# Side-chain swaps in an antibody Fv against a Helicobacter RelE family toxin

A lone cysteine, set in a helix among hydrophobic side chains, marks the site considered here on a Helicobacter RelE family toxin from a type II toxin-antitoxin system. The site is mostly helical, with some residues contributed by strands, and the binder is an antibody Fv. All structures are modelled, and every effect on binding comes from a calculation on the interface rather than from a measurement.

Target sequence: MSLGYKILINPKAKKQLQKLDFSLCQRIAKLFDTLQTIGNPRNKGKPLVANLAGFWRYRVGDWRIICEIVDSSNCIYVIDIRHRSEVYK

Starting design: VH: EVQLVQSGAEVKKPGASVKVSCKASGYTLTDFKIHWVRQAPGQGLEWIGGINPYQGRTFYRRKFQGRVTMTADTSTSTVYMELSSLRSEDTAVYYCARRASPFISGFGYWGQGTLVTVSS VL: DVQVTQSPSSLSASVGDRVTITCRSSQSIESEYLSQGLSWYLHKPGKAPQLLIYEVSNRASGVPDRFSGSGSGTDFTLTISSLQPEDFATYYCQQEDRFSSTFGQGTKVEIK

Structure prediction before any mutation:
């Protein structure tokens, strides 16, 4: 039994986070803290569909945090940070 | 301006406990983890553990589990590290430290250090 | 616990010398997510440690460009391209992951 998930941030997403304004970074960091403690990370955010089926999305303001949740290892992989104006195909 | 200001030097006997404080200013305490690092005379830096004041979660180096307790008081913007069952090898300068930014590793801000002397 | 070993433990050098210090993790940093937690510090007696390099190769604010970092996997290097009088100190690498951290044992750089 796990009390929470580990957050792993890929290098692309880490660079994106480092470029965001400081207060937005703090809000995202607090979301990640919450996700690591709530037992089921799917209690927040929404699933992605179509060509991104299997991925999960969290929202902070106008920004979307795209993740892969891997239950077998209790890991959440942060894959991408996207502004809401960007279109997924 | 971010500052970490620690409590003053302590002299303790073996078997006692010590509680060192680290008062944060220039930012909101719950926004960053606080780590503790010590240096014994003639020795290198040794990470002890850390606390995330947002949820109170602590992470201790295995060597210190059972002897160290870290707590945070958000109302005073202060974290504490208590080390129990002191031994002479616990004589060291103890530092609190924080990252410069949430997603940039490395400790960019350090307290001034607190000398704890354990004399038999 | 992950062990982090520096080499050499000490060295003697003159002002103007090129100095290299290596840092080796006892466990492979298997994921790109972990390798970026490698930092280097300068430490002088009576002062708090000073961050020099974070995330393998990035200089911290105010750090002169004579300091550089490199490496991947288990092996990392700090280079001082032209040693200055203020650079005589002890240097530490630090491997950091999400919940833990380990410092190397230190490398003392002494005047020759």
């Amino acid at each position: 039994m796990s009390l929470g998930y580990k957050i792993l941030i890929n290098p692309k997403a880490k660079k994106q986070l480092q470029k965001l304004d400081f207060s937005l970074c703090q809000r995202i960091a607090k979301l990640f803290d919450t996700l690591q403690t709530i037992g089921n990370p799917r209690n927040k955010g929404k699933p992605l569909v179509a060509n991104l089926a299997g991925f999960w999305r969290y929202r902070v303001g106008d920004w979307r945090i795209i993740c892969e949740i891997v239950d077998s290892s209790n890991c959440i992989y942060v894959i991408d940070i996207r502004h809401r104006s960007e279109v997924y195909k | 301006e971010v500052q970490l200001v620690q409590s003053g030097a302590e002299v303790k006997k073996p078997g006692a406990s010590v509680k060192v404080s680290c008062k944060a200013s220039g930012y909101t305490l719950t926004d960053f983890k606080i780590h503790w690092v010590r240096q014994a005379p003639g020795q290198g830096l040794e990470w002890i553990g850390g606390i995330n004041p947002y949820q109170g979660r602590t992470f201790y180096r295995r060597k210190f589990q059972g002897r160290v307790t870290m707590t945070a008081d958000t109302s005073t913007s202060t974290v504490y590290m208590e080390l129990s069952s002191l031994r002479s090898e616990d004589t060291a300068v103890y530092y609190c430290a924080r990252r410069a930014s949430p997603f940039i590793s490395g400790f960019g801000y350090w307290g001034q250090g607190t000398l704890v002397t354990v004399s038999s | 616990d992950v062990q982090v070993t520096q080499s050499p433990s000490s060295l003697s050098a003159s002002v103007g010398d090129r100095v290299t210090i290596t840092c080796r993790s006892s466990q492979s940093i298997e994921s790109e997510y972990l390798s970026q937690g490698l930092s280097w510090y300068l430490h002088k007696p009576g002062k708090a440690p000073q961050l020099l390099i974070y995330e393998v190769s990035n200089r911290a604010s105010g750090v002169p460009d004579r300091f550089s970092g490199s490496g991947s996997g288990t092996d990392f290097t700090l280079t001082i391209s032209s040693l200055q009088p203020e650079d005589f100190a002890t240097y530490y690498c630090q491997q950091e992951d999400r919940f833990s951290s380990t410092f190397g044992q230190g490398t003392k750089v002494e005047i020759k």

Numbering is sequential along each chain and follows no antibody scheme. Binder residues are labelled heavy or light, and all others belong to the target.

## 1. Light R98W

The first mutant carries light R98W in CDR-L3, where the arginine rests against target strand residue I7 and hydrogen bonds to its backbone. The swap is computed to be favorable, and the mutant becomes the running best.

The tryptophan lies against target I9. Elsewhere, light Q36 gains a backbone hydrogen bond to target K14, and light F99 meets target K6. A broad ring probably suits this hydrophobic stretch of strand well enough to repay the lost hydrogen bond.

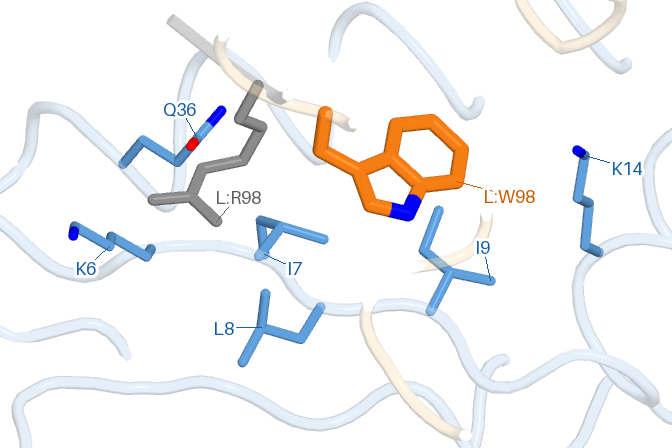
Light R98W is shown near target I7 and I9, with the old side chain gray, the new one orange and target residues blue. Each close-up shows one of several predicted models, with close polar atoms joined by dashes; the description keeps to bonds found in a majority of the models.

## 2. Heavy I104L

Heavy I104L changes a CDR-H3 isoleucine that touches target Q18. This mutant is expected to be a weaker binder than the running best and is set aside.

Leucine still reaches Q18, but neighboring heavy F103 loses its backbone hydrogen bond to that residue, and light W98 leaves target I9. Moving the side-chain branch may reposition the loop, at a cost that new contacts elsewhere do not cover.

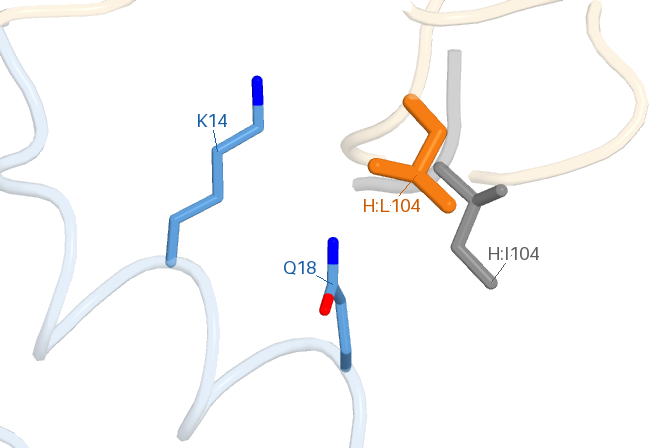
Heavy I104L is shown with target K14 and Q18.

## 3. Heavy F103V

In CDR-H3, heavy F103V replaces a ring nestled among target I9, L17, C25, I28, A29 and F32, at a position whose backbone hydrogen bonds to Q18. The computed effect is unfavorable, so phenylalanine stays.

Valine reaches only L17, C25 and A29, and the hydrogen bond disappears. It seems too small to fill this hydrophobic pocket.

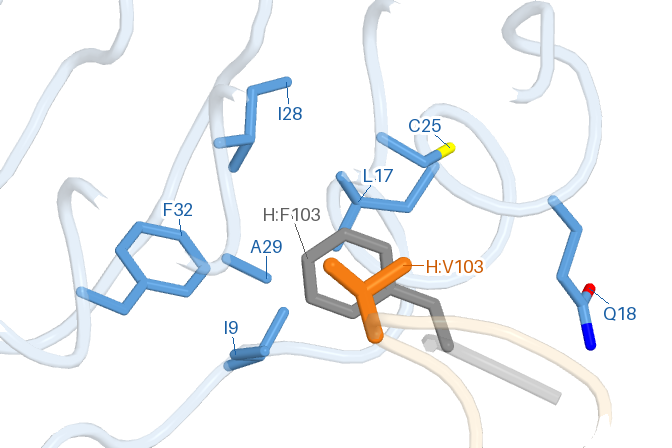
Heavy F103V is shown among target I9, L17, C25, I28, A29 and F32.

## 4. Light Y33D

Light Y33D puts an aspartate in CDR-L1, where the tyrosine lies against target L8, N10, Y77 and I79. A weaker binder is expected, and the running best is unchanged.

The aspartate makes no lasting contact with the target, although light L34 now touches N10. A short, charged side chain is probably a poor match for this largely nonpolar surface.

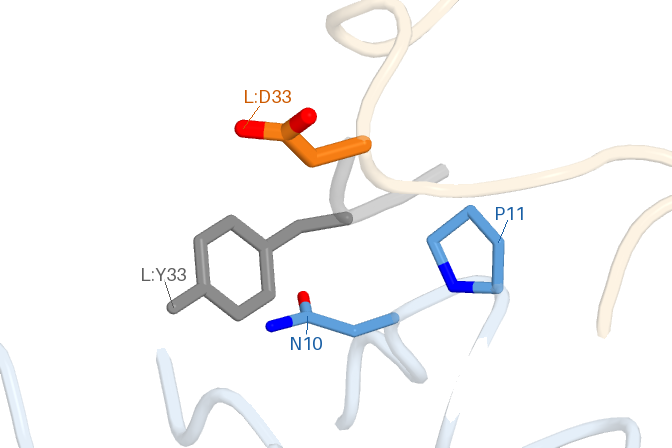
Light Y33D is shown near target N10 and P11, with the old binder laid onto the new pose.

## 5. Light Y33V

Light Y33V exchanges the same tyrosine, with its contacts to target L8, N10, Y77 and I79, for valine. The swap is computed to be unfavorable and is not kept.

Valine touches target K6 and L8, and the binder shifts. Light E32 and L34 form backbone-to-backbone hydrogen bonds with target I9 and I7, respectively, while heavy F103 loses its contact with I9 and its bond to Q18. The new backbone pairing may come at the expense of the fit in the pocket.

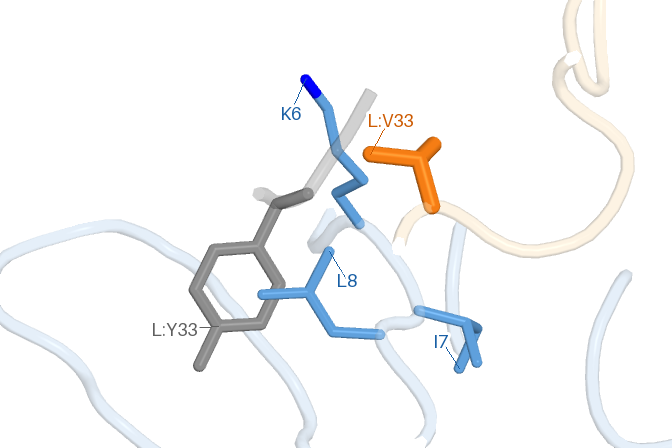
Light Y33V is shown with target K6, I7 and L8, with the old binder laid onto the new pose.

## 6. Light Y33I and light F99S

This mutant combines light Y33I with light F99S in CDR-L3. The tyrosine touches target L8, N10, Y77 and I79, and the phenylalanine touches K6 and L8. The mutant is expected to be a stronger binder, and both swaps enter the running best.

Isoleucine keeps only the Y77 contact, while serine hydrogen bonds to target Q36. Salt bridges form between light D97 and target K6 and between heavy K33 and target D33, and light W98 gains contact with I7. Removing both rings may let neighboring residues settle more closely, but neither swap can be credited alone.

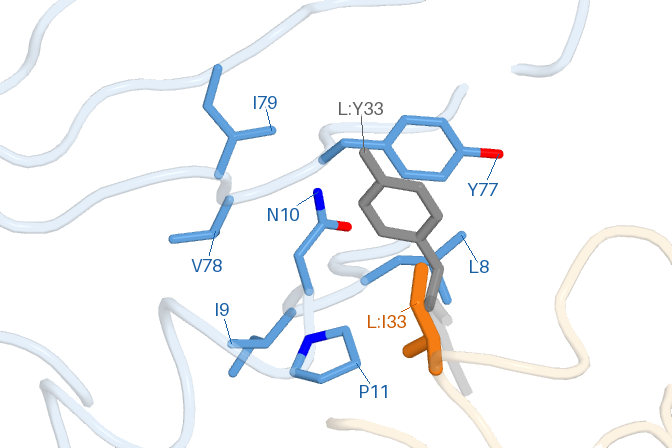
Light Y33I is shown near target L8, N10, Y77 and I79.

## 7. Heavy Y54E and light D97E

Heavy Y54E alters a CDR-H2 tyrosine resting on target K30, and light D97E lengthens the CDR-L3 aspartate that forms a salt bridge with K6. Together they are computed to be unfavorable, and neither is carried forward.

Both glutamates keep the old contacts, and heavy E54 gains no salt bridge with K30. Light W98 no longer rests against target D33, but so small a change does not clearly explain the result or show which swap is responsible.

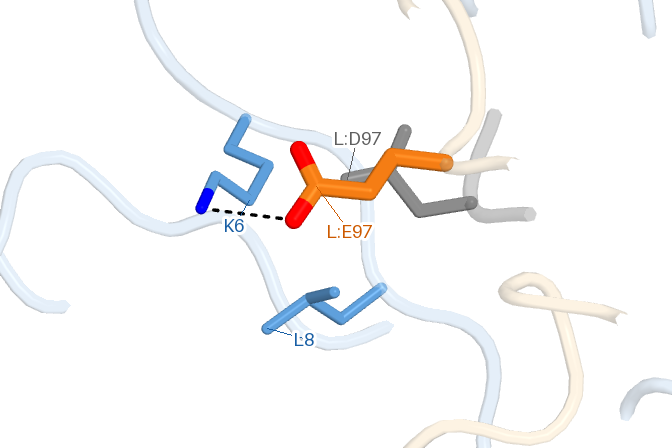
Light D97E is shown with target K6 and L8.

## 8. Heavy D31N and light E55Q

Heavy D31N in CDR-H1 and light E55Q in CDR-L2 each turn an acid into its amide. The aspartate touches target Q26, while the glutamate forms a salt bridge with K14 and a hydrogen bond with Q18. The mutant is expected to be a far weaker binder and is dropped.

It cannot be placed reliably on the target, so its contacts are unknown. Losing negative charge beside a lysine-rich site, particularly at K14, is a plausible cause, though the swaps are not tested separately.

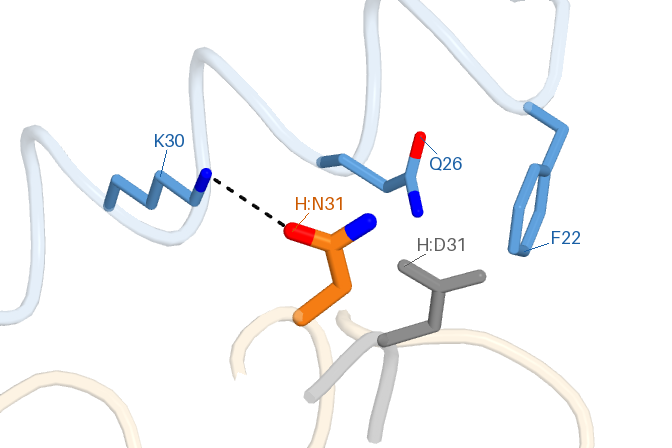
Heavy D31N is shown with target F22, Q26 and K30.

## 9. Heavy R57F

Heavy R57F replaces a CDR-H2 arginine that lies along target T34 and T37 and hydrogen bonds to the latter. The computed effect is favorable, making this mutant the running best.

The phenylalanine covers target D33, T34 and T37. Heavy F59 also comes against D33, while light W98 eases away from it. A flat, rigid ring may fit this helix face, with its threonine methyl groups, better than a flexible charged chain does.

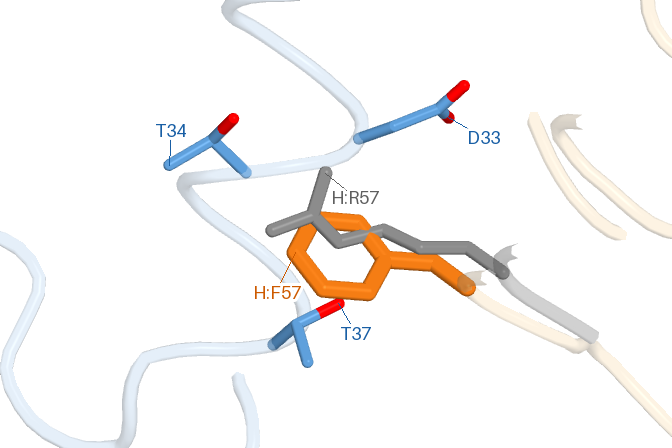
Heavy R57F is shown with target D33, T34 and T37.

## 10. Light E30R

Light E30R reverses the charge of a CDR-L1 residue that has no persistent target contact. Predicted binding is essentially unchanged, and the swap is not kept.

The arginine forms a salt bridge with target E68 and touches Y77. At the rim of the interface, such contacts may only just repay the cost of displacing water and ordering a long side chain.

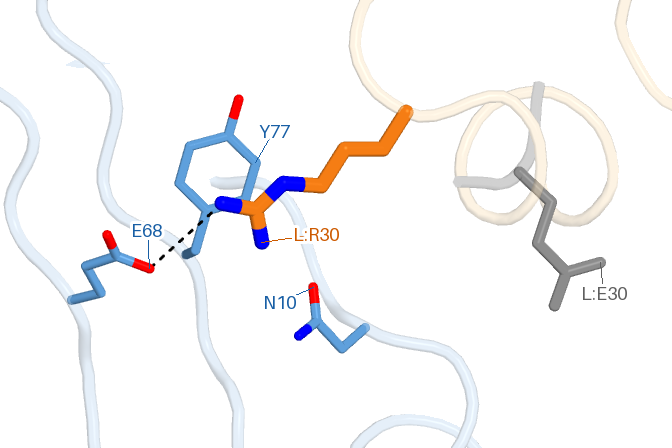
Light E30R is shown near target N10, E68 and Y77, with the old binder laid onto the new pose.

## 11. Heavy Q55H

Heavy Q55H changes a CDR-H2 glutamine that hydrogen bonds to target T34 and to the backbone of K30. The result is expected to be a weaker binder, so glutamine remains.

Histidine makes neither bond and instead rests on target D33. Heavy F57 loses contact with D33 and T34, and heavy F59 with D33. The ring probably disturbs its aromatic neighbors as well as giving up the glutamine's polar contacts.

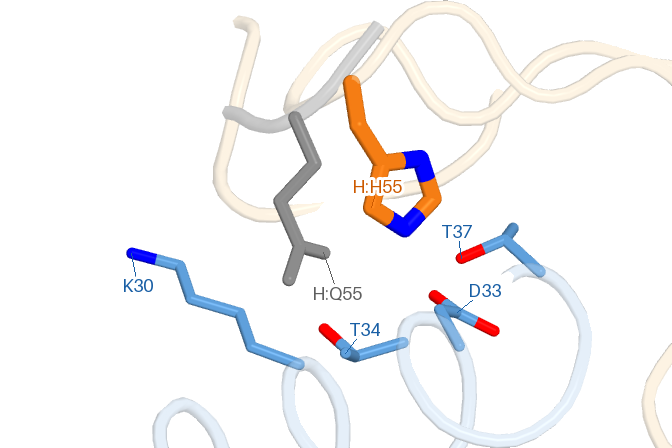
Heavy Q55H is shown with target K30, D33, T34 and T37.

## 12. Heavy F103L

Heavy F103L substitutes leucine for the residue that sits among target I9, L17, C25, I28, A29 and F32 and bonds through its backbone to Q18. This swap is computed to be strongly unfavorable, and the running best stands.

Leucine keeps most of the pocket contacts but loses I9 and the Q18 bond, as valine does. Heavy F57 and F59 also lose contacts along the helix. The pocket appears to need the reach and shape of the ring as well as its hydrophobicity.

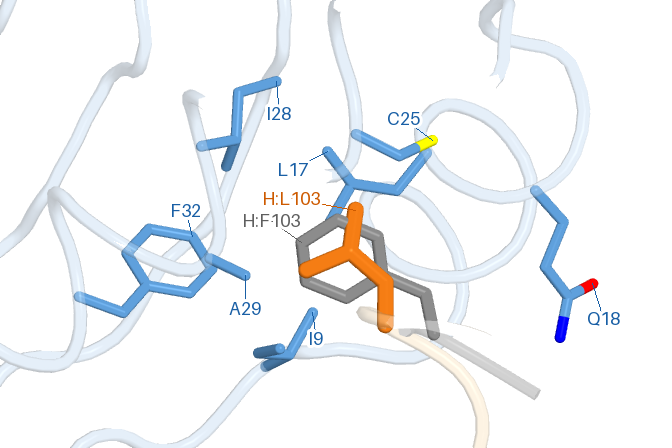
Heavy F103L is shown among target I9, L17, Q18, C25, I28, A29 and F32.

## 13. Light W98R

Light W98R restores the starting arginine where tryptophan now touches target I7, A29 and F32 and hydrogen bonds to D33. A far weaker binder is expected, and tryptophan is retained.

No dependable bound arrangement emerges for this mutant. The direction agrees with the first mutant and suggests that the indole, which offers both nonpolar surface and a hydrogen bond donor, suits the space between strand and helix.

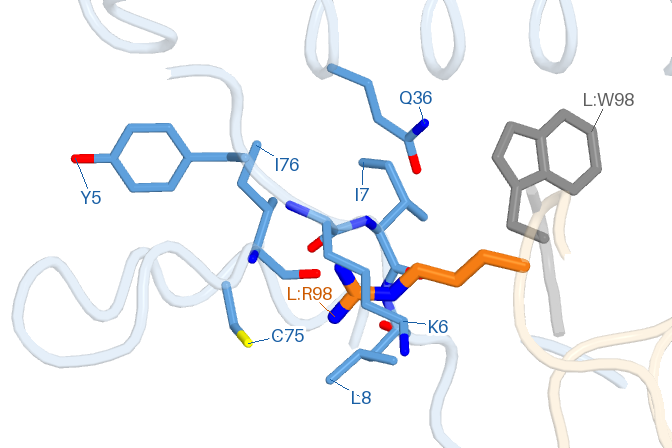
Light W98R is shown near target K6, I7, L8 and Q36, with the mutant laid onto the earlier design's pose.

## 14. Heavy Y54S

Heavy Y54S removes the CDR-H2 ring that leans on target K30. The swap is computed to be about neutral, and tyrosine stays.

Serine still touches K30 and adds a hydrogen bond to it, which may offset the smaller surface. An aromatic ring thus seems dispensable here.

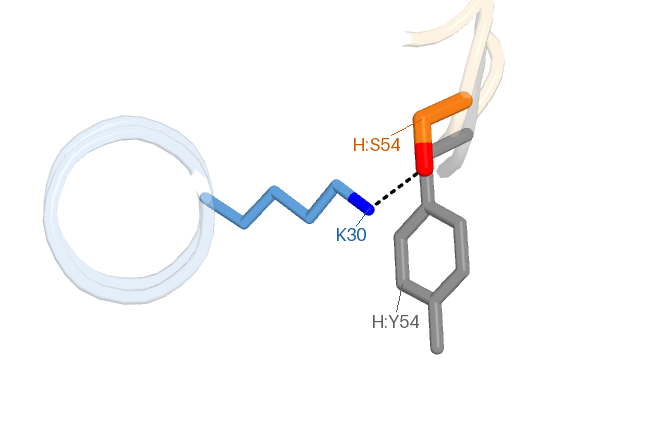
Heavy Y54S is shown with target K30.

## 15. Heavy F32R and heavy P102A

Heavy F32R in CDR-H1 and heavy P102A in CDR-H3 change residues that both lie against target F22. The pair is computed to be strongly unfavorable and is discarded.

The mutant's position on the target is too uncertain for contacts to be assigned. Adding a charge and removing a rigid proline may dismantle the nonpolar surroundings of F22 or loosen CDR-H3, but each swap's share is unknown.

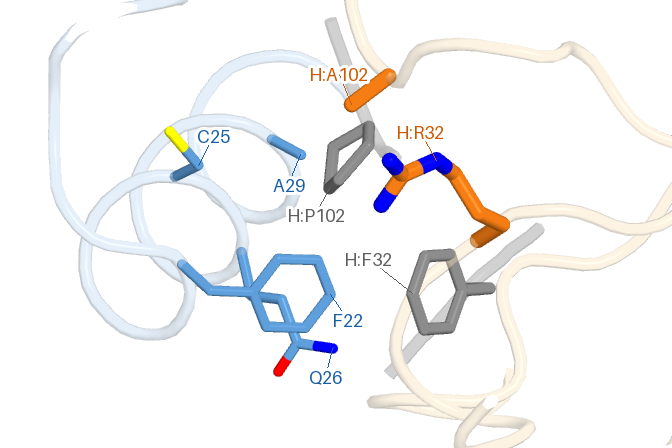
Heavy F32R and heavy P102A are shown with target F22, C25, Q26 and A29.

## The best design and what the target favors

The best design overall is mutant 9, which carries heavy R57F with light Y33I, R98W and F99S. It is expected to be a far stronger binder than the start, and its interface is modelled with moderate confidence.

Final design: VH: EVQLVQSGAEVKKPGASVKVSCKASGYTLTDFKIHWVRQAPGQGLEWIGGINPYQGFTFYRRKFQGRVTMTADTSTSTVYMELSSLRSEDTAVYYCARRASPFISGFGYWGQGTLVTVSS VL: DVQVTQSPSSLSASVGDRVTITCRSSQSIESEILSQGLSWYLHKPGKAPQLLIYEVSNRASGVPDRFSGSGSGTDFTLTISSLQPEDFATYYCQQEDWSSSTFGQGTKVEIK

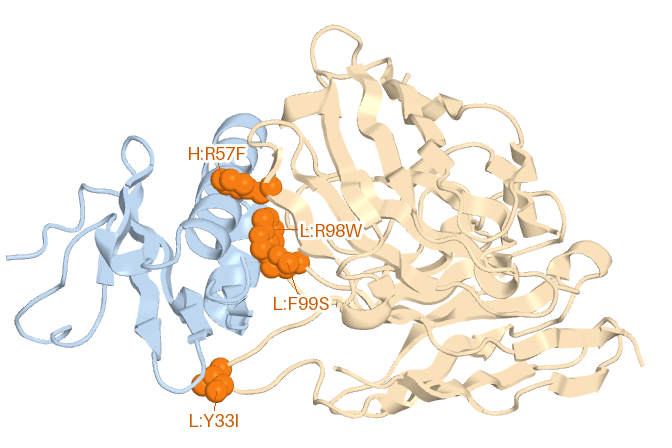
The final complex is shown with the target pale blue, the binder pale orange and the side chains that differ from the start as orange spheres.

The predictions favor an interface built on aromatic side chains: phenylalanine at heavy 103 in the pocket around target C25, tryptophan at light 98 between strand and helix, and phenylalanine at heavy 57 over target T34 and T37. They also favor isoleucine at heavy 104 beside target Q18 and a hydrogen-bonding glutamine at heavy 55.

Other preferences rest on paired swaps. These include heavy F32 and P102 around target F22, the acids heavy D31 and light E55, and the combination of light I33 with S99. Heavy 54 tolerates serine and light 30 tolerates arginine, with no predicted gain.

The predictions argue against aliphatic replacements for heavy F103, arginine at light 98, and aspartate or valine as a lone swap at light 33. Even conservative swaps are disfavored when they cost the backbone hydrogen bond from heavy F103 to target Q18.